An aspartate in a surface loop is the landmark of this binding site, offering a negative charge to pair with and a side chain to lean against. It belongs to the target, the BRCT domain of DNA ligase from Protochlamydia amoebophila. The binder is a helical minibinder of 94 residues.

Target sequence: FTNHAFQGKIFVLTGSLEHYTRQSAASLIKERGGKVSDSVSRKTNYVVAGAEPGSKLDKARTLGIPVLNEKEFISLCH

Starting binder sequence: SLSLRERLERFADRFEAAKSENKRDDTYADLVFFMDELGVDIPVEPQEAKKYLLKVIAERLGAAKVLEEELEKVKGKPITKKIFFKILRKILNN

Computed backbone of the complex, before any changes:
């Protein structure tokens, strides 16, 4: 993993993660060159879904966007 | 078929009636998804997205002056989802 691991990647965070707040997860993404958006769109590369993810998960599935759980997300950070 | 105004009014009603932050987040996200489906090229950065969406909505609903006045009231502050929907309601009531 490098400081640029997420360069050009757009994430949407949804639901509640076990070990990170939304803010700390967003920081992990930004530190690696990624961007965080409030909503799923055609530009979204990943959705990170915690507990009770709501309609953002449904939108990700509709657009075929990869959905990561917390463990998968953290694995990509390292 | 519902007009743009009517669809946005339903989002505003839903946001105002929401009983949890998760439901408010979902309402905003669903509105953004709706605007994206209409072909609006929405910025990725959340603050720029909210500003741009309000601009597009105000322009399409003929309420650019209302938006200008409301943005001045919150100048120097981040536009939260709550502020976004307060301004949206003002645009819709214009």
């Amino acid at each position: 993993f490098t400081n640029h691991a997420f360069q050009g990647k757009i994430f949407v965070l949804t639901g509640s993660l076990e070990h990170y707040t939304r803010q700390s997860a967003a920081s992990l993404i930004k530190e690696r060159g990624g961007k965080v958006s409030d909503s799923v769109s055609r530009k979204t590369n990943y959705v990170v879904a915690g507990a009770e993810p709501g309609s953002k998960l449904d939108k990700a599935r509709t657009l075929g966007i990869p959905v990561l759980n917390e463990k998968e997300f953290i694995s990509l950070c390292h | 078929s519902l007009s743009l105004r009517e669809r946005l009014e339903r989002f505003a009603d839903r946001f105002e009636a929401a009983k949890s932050e998760n439901k408010r987040d979902d309402t905003y996200a669903d509105l953004v998804f709706f605007m994206d489906e209409l072909g609006v090229d929405i910025p990725v950065e959340p603050q720029e997205a909210k500003k741009y969406l309000l601009k597009v909505i105000a322009e399409r609903l003929g309420a650019a002056k209302v938006l200008e006045e409301e943005l001045e009231k919150v100048k120097g502050k981040p536009i939260t989802k709550k502020i976004f929907f307060k301004i949206l309601r003002k645009i819709l009531n214009n």

That aspartate is target Asp38. At the start, binder Tyr28 and Pro46 rest against it, and binder Lys50 and Lys81 form salt bridges with it. The binder's second helix supplies much of the remaining interface. Each variant is made from the best design so far, called the parent. All structures and binding outcomes here are computed, and none has been measured.

## Variant 1: Phe33Asp

Phe33Asp is flagged for a large predicted loss of affinity. In the parent, Phe33 on helix 2 lies against target Lys59 and Leu63, while the variant cannot be placed reliably on the target. Aspartate might seem a good partner for lysine, but a charge beside leucine may be costly to strip of water.

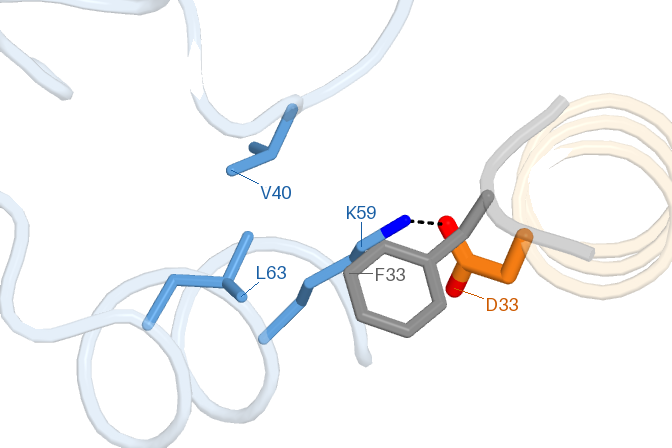
Phe33Asp, with the old side chain in gray, the new one in orange, and target Val40, Lys59 and Leu63 in blue. The close-ups each come from a single predicted structure, whose polar contacts are dashed; the text counts only contacts that most of the models share.

## Variant 2: Asp26Gln and Val32Met

In the modelled complex, Asp26Gln with Val32Met binds far less favorably than the parent. On helix 2, Asp26 sits against target Gly54 and hydrogen-bonds to the Ser55 backbone, while binder Val32 meets target Ser39. The variant has no dependable binding arrangement. Longer side chains may not fit so near these loops, though either mutation could be responsible.

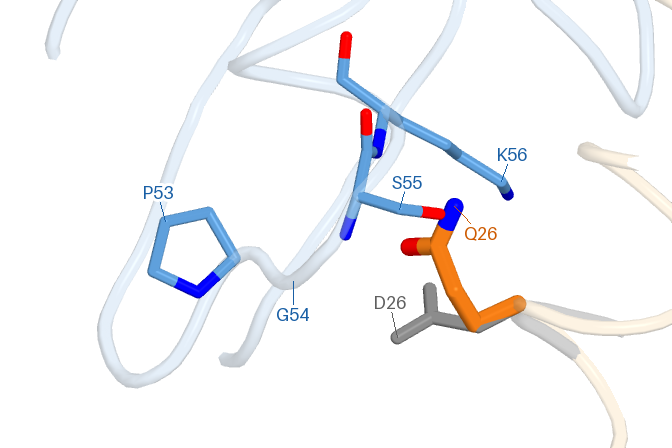
Asp26Gln, overlaid on the parent's pose, with target Pro53, Gly54, Ser55 and Lys56.

## Variant 3: Asp25Glu and Asp36Glu

Together, Asp25Glu and Asp36Glu lower the predicted affinity. In the parent's helix 2, Asp25 grazes target Lys56, and Asp36 forms a salt bridge with target Arg42. Each mutation keeps the charge and adds one methylene group, yet the variant's placement becomes uncertain. The contacts do not reveal why.

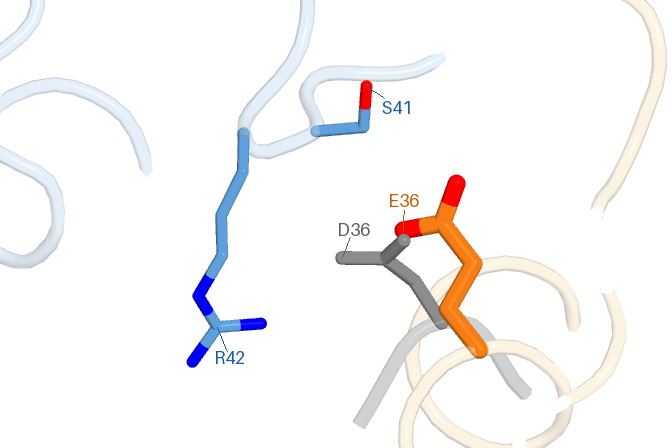
Asp36Glu with target Ser41 and Arg42.

## Variant 4: Phe33Asn and Phe34Tyr

With Phe33Asn and Phe34Tyr, binding is predicted to be stronger than the parent's, and both mutations are carried forward. Binder position 33 trades its packing against target Lys59 and Leu63 for light contact with Ser39, Val40 and Lys59. Its helix 2 neighbor, position 34, has no lasting target contact before or after.

Elsewhere, binder Asp30 and Asp36 lose their salt bridges to target Lys59 and Arg42, respectively, and binder Ile42 loses a backbone hydrogen bond to target Lys43. The contacts therefore do not explain the gain. A neutral amide may suit position 33 better than aspartate does, but Tyr34 could also contribute.

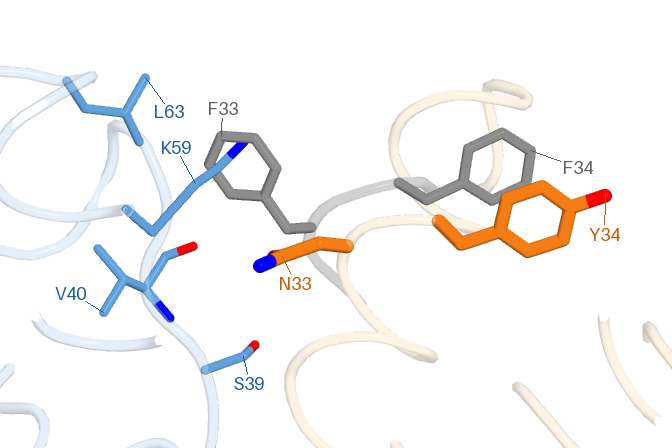
Phe33Asn and Phe34Tyr with target Ser39, Val40, Lys59 and Leu63.

## Variant 5: Asp36Glu

Asp36Glu alone is predicted to enhance affinity greatly, and this variant becomes the parent. Asp36 no longer has a steady partner, whereas the longer glutamate just reaches target Val40 and Ser41. That reach may help, though so light a touch hardly explains so large a gain. The same mutation is part of the losing variant 3, so either Asp25Glu is the problem there or the changes at positions 33 and 34 alter what position 36 needs.

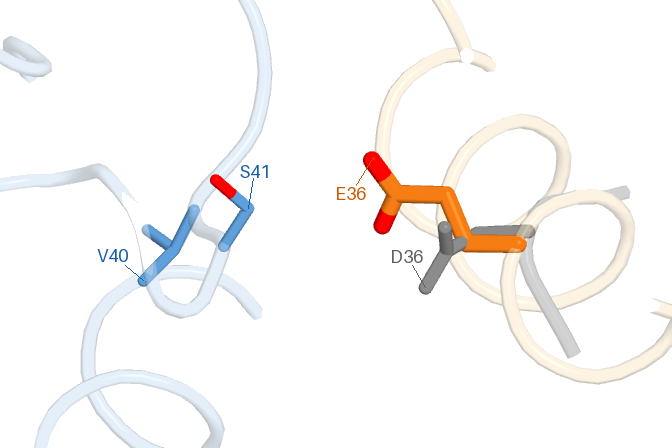
Asp36Glu with target Val40 and Ser41.

## Variant 6: Met35Phe

Met35Phe is expected to give about as good a binder as the parent, which is retained. Neither side chain at this helix 2 position engages the target consistently. Binder Asn33 gains a hydrogen bond to the backbone of target Val40, a reminder that an added contact need not improve the prediction.

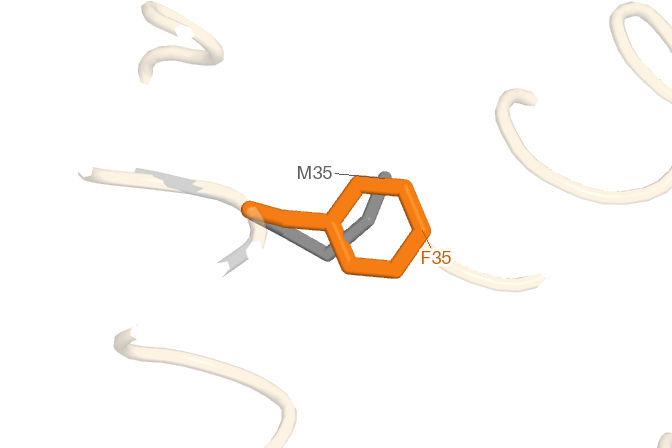
Met35Phe, with no target residue near enough to draw.

## Variant 7: Ala29Tyr

Ala29Tyr brings a steep predicted drop in affinity. Ala29, on helix 2, nestles against target Ser39 and Lys56, and with tyrosine no convincing complex emerges. An alanine in an interface can look like an invitation to add bulk, but here there is probably room for little more than its methyl group.

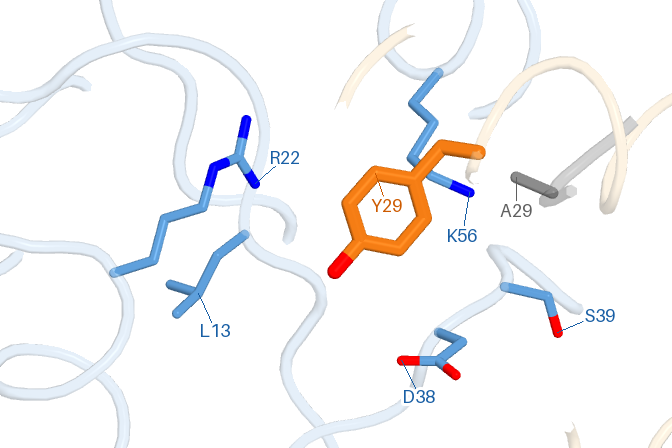
Ala29Tyr with target Leu13, Arg22, Asp38, Ser39 and Lys56.

## Variant 8: Val32Tyr

Modelled with the target, Val32Tyr binds much less favorably than the parent. The compact valine rests on target Ser39, whereas the tyrosine variant finds no reliable fit. This mutation isolates position 32 and suggests that a large ring crowds the target loop.

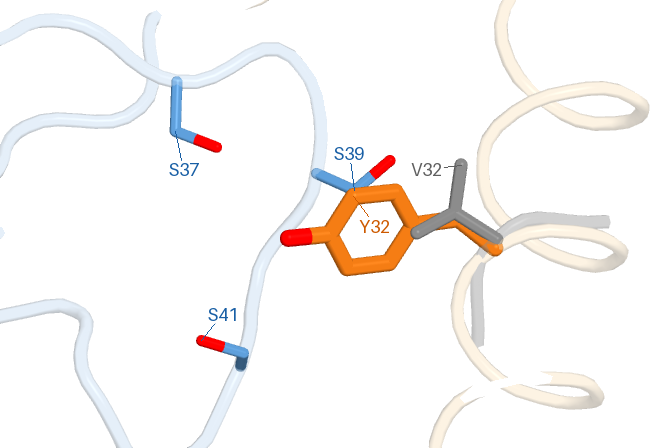
Val32Tyr with target Ser37, Ser39 and Ser41.

## Variant 9: Val32Ala and Asp41Arg

Val32Ala plus Asp41Arg sharply lowers computed affinity and leaves the binding geometry unresolved. Alanine trims the side chain that meets target Ser39. Arginine reverses the charge of a binder loop residue that pairs with target Lys43. Lost packing and charge repulsion are both plausible, and this variant cannot separate them.

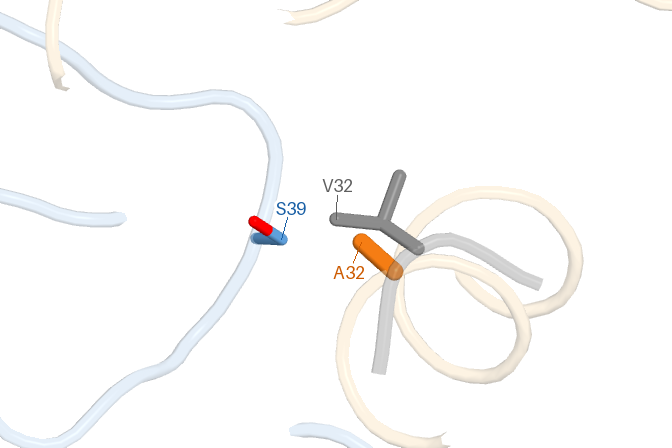
Val32Ala with target Ser39.

## Variant 10: Leu4Phe and Asn22Asp

For Leu4Phe with Asn22Asp, predicted binding is far weaker than the parent's. On helix 2, the hydrogen bond from binder Asn22 to target Arg22 becomes a salt bridge. Position 4, on helix 1, makes no regular target contact in either form. These contacts leave the loss unexplained. The new charge might cost more to dehydrate than it repays, or phenylalanine might disturb the binder's fold.

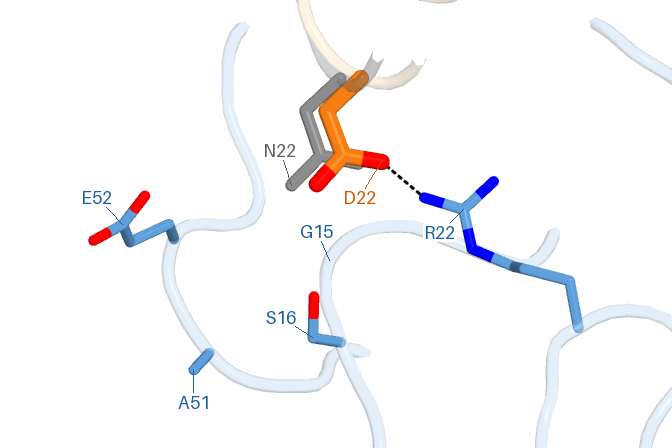
Asn22Asp with target Gly15, Ser16, Arg22, Ala51 and Glu52.

## Variant 11: Ala29Leu and Val32Gln

Ala29Leu with Val32Gln is predicted to reduce affinity severely. Both parent residues touch target Ser39, and Ala29 also meets target Lys56. The variant has no well-defined position on the target. As in variants 7 and 8, added bulk probably holds helix 2 away, although the blame cannot be divided.

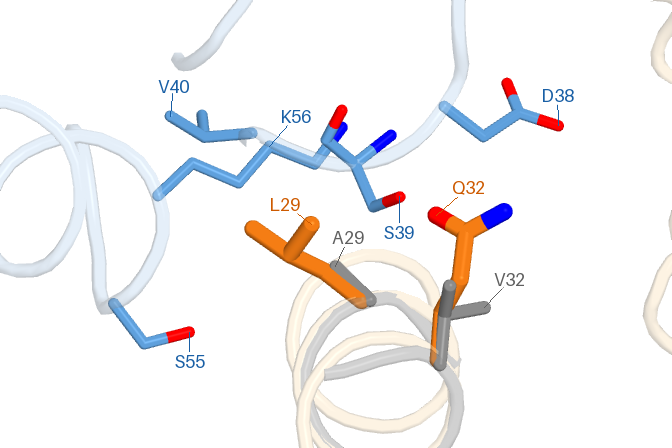
Ala29Leu and Val32Gln, overlaid on the parent's pose, with target Asp38, Ser39, Val40, Ser55 and Lys56.

## Variant 12: Tyr28Arg

Tyr28Arg is expected to make a much worse binder than the parent. Tyr28, on helix 2, lies against target Asp38. Arginine could in principle form a salt bridge there, but no trustworthy complex results. The ring's shape may matter more than charge pairing, and nearby target Lys56 may repel arginine.

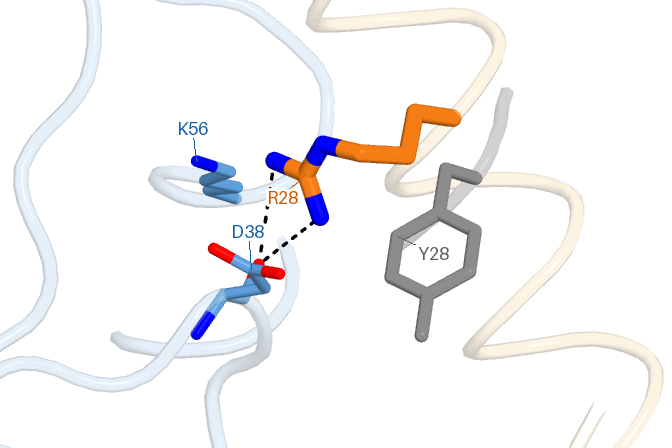
Tyr28Arg with target Asp38 and Lys56.

## Variant 13: Asp41Glu

Asp41Glu registers as roughly neutral for predicted affinity, so the parent stays. The binder loop's salt bridge to target Lys43 disappears, and glutamate finds no steady replacement. That pairing seems dispensable, as salt bridges exposed to water often are.

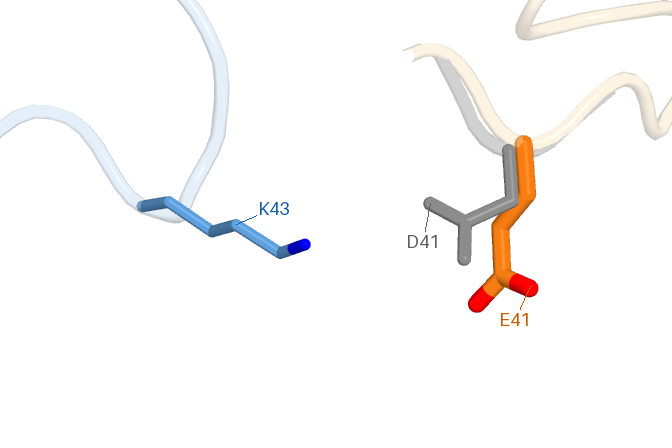
Asp41Glu with target Lys43.

## Variant 14: Glu36Leu and Val44His

In the computed complex, Glu36Leu with Val44His binds far less favorably than the parent. Glu36 brushes target Val40 and Ser41. Val44, in a binder loop, packs against target Ile10 and makes a backbone hydrogen bond to Ser37. The variant cannot be positioned with confidence. It gives up the glutamate favored in variant 5 and puts a larger, more polar residue at a hydrophobic contact, and either change could hurt.

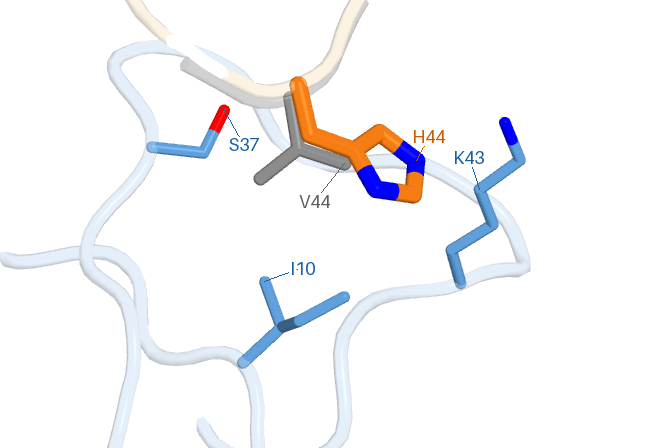
Val44His, overlaid on the parent's pose, with target Ile10, Ser37 and Lys43.

## Variant 15: Lys50Leu and Ile83Glu

Lys50Leu and Ile83Glu together raise predicted affinity, and both pass into the new parent. Position 50, on helix 3, gives up its salt bridge to target Asp38 and gains no lasting contact. Position 83, on helix 5, has none before or after. The contacts do not account for the improvement. Lys50 may be redundant while binder Lys81 pairs with Asp38, and either mutation might help the binder's own structure.

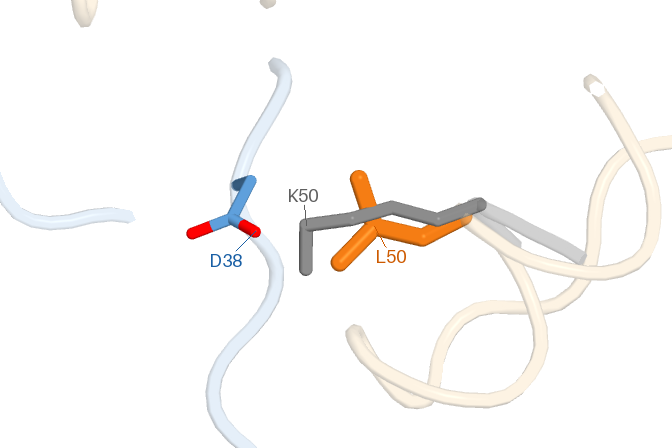
Lys50Leu with target Asp38.

## Variant 16: Pro46Asn and Lys81Arg

With Pro46Asn and Lys81Arg, modelled binding is much weaker than the parent's. On helix 3, Pro46 simply rests against target Asp38, whereas asparagine touches Ser37 too and hydrogen-bonds to both the backbone and side chain of Asp38. On helix 5, however, position 81 loses its packing and salt bridge with Asp38, and the arginine ends up near the positive target Lys56. That repulsion and lost pairing may outweigh the new bonds, though removing a rigid proline could also cost.

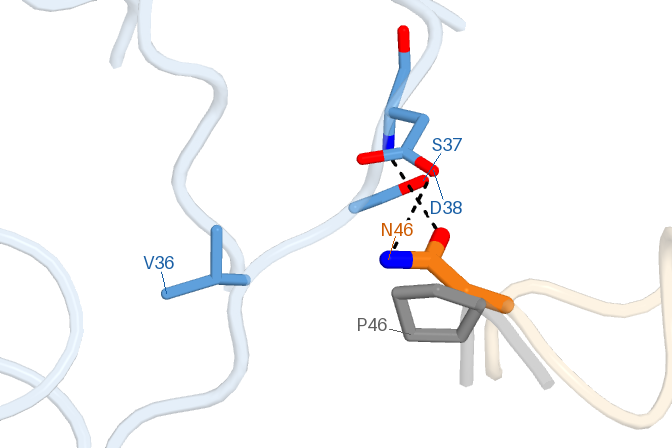
Pro46Asn with target Val36, Ser37 and Asp38.

## Variant 17: Asp26His and Val32Asn

Asp26His with Val32Asn is computed to cut affinity heavily. The parent's Asp26 fits against target Gly54 and the Ser55 backbone, and its Val32 against target Ser39, while the variant's placement is unclear. Histidine may be too bulky for the backbone contact, or asparagine a poor substitute for valine's nonpolar surface.

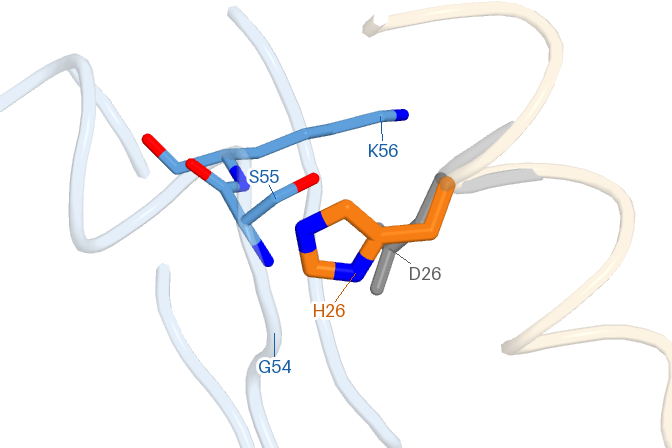
Asp26His, overlaid on the parent's pose, with target Gly54, Ser55 and Lys56.

## The resulting design

The best design is variant 15, carrying Phe33Asn, Phe34Tyr, Asp36Glu, Lys50Leu and Ile83Glu. It is predicted to bind far better than the starting design, and its interface is modelled with confidence.

Final binder sequence: SLSLRERLERFADRFEAAKSENKRDDTYADLVNYMEELGVDIPVEPQEALKYLLKVIAERLGAAKVLEEELEKVKGKPITKKEFFKILRKILNN

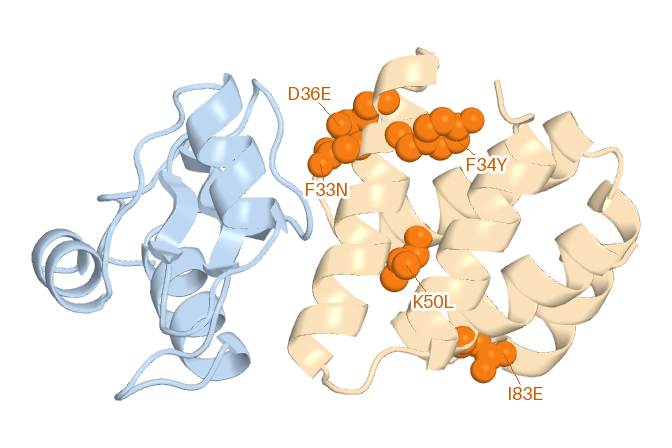
The final complex, with the target in pale blue, the binder in pale orange, and side chains that differ from the start as orange spheres.

## What this target wants from a binder

The predictions favor a helix lying close against the target loop around Ser39 and the stretch from Gly54 to Lys56. On the binder, that means tiny Ala29, compact nonpolar Val32, and a short hydrogen-bond acceptor such as Asp26, although position 26 is only tested in pairs. Binder Asp30 adds a hydrogen bond to target Ser55, and binder Asn22 and Asp25 engage target Arg22.

Further along the helix, the predictions favor neutral Asn33, introduced together with Tyr34. In the final model it bonds to the backbone of target Val40 and rests against Lys59. In that setting glutamate is preferred to aspartate at position 36, despite making no firm contact.

Around target Asp38, the favored arrangement is packing from binder Tyr28 and Pro46 with a positive charge from Lys81. Nearby, binder Val44 offers a nonpolar surface to target Ile10. The salt bridges from binder Lys50 and Asp41 appear expendable.

The predictions argue against bulk at binder positions 29 and 32, aspartate at 33, and arginine at 28. They also give no support to adding hydrogen bonds or salt bridges for their own sake, since close fit appears to matter more at this site.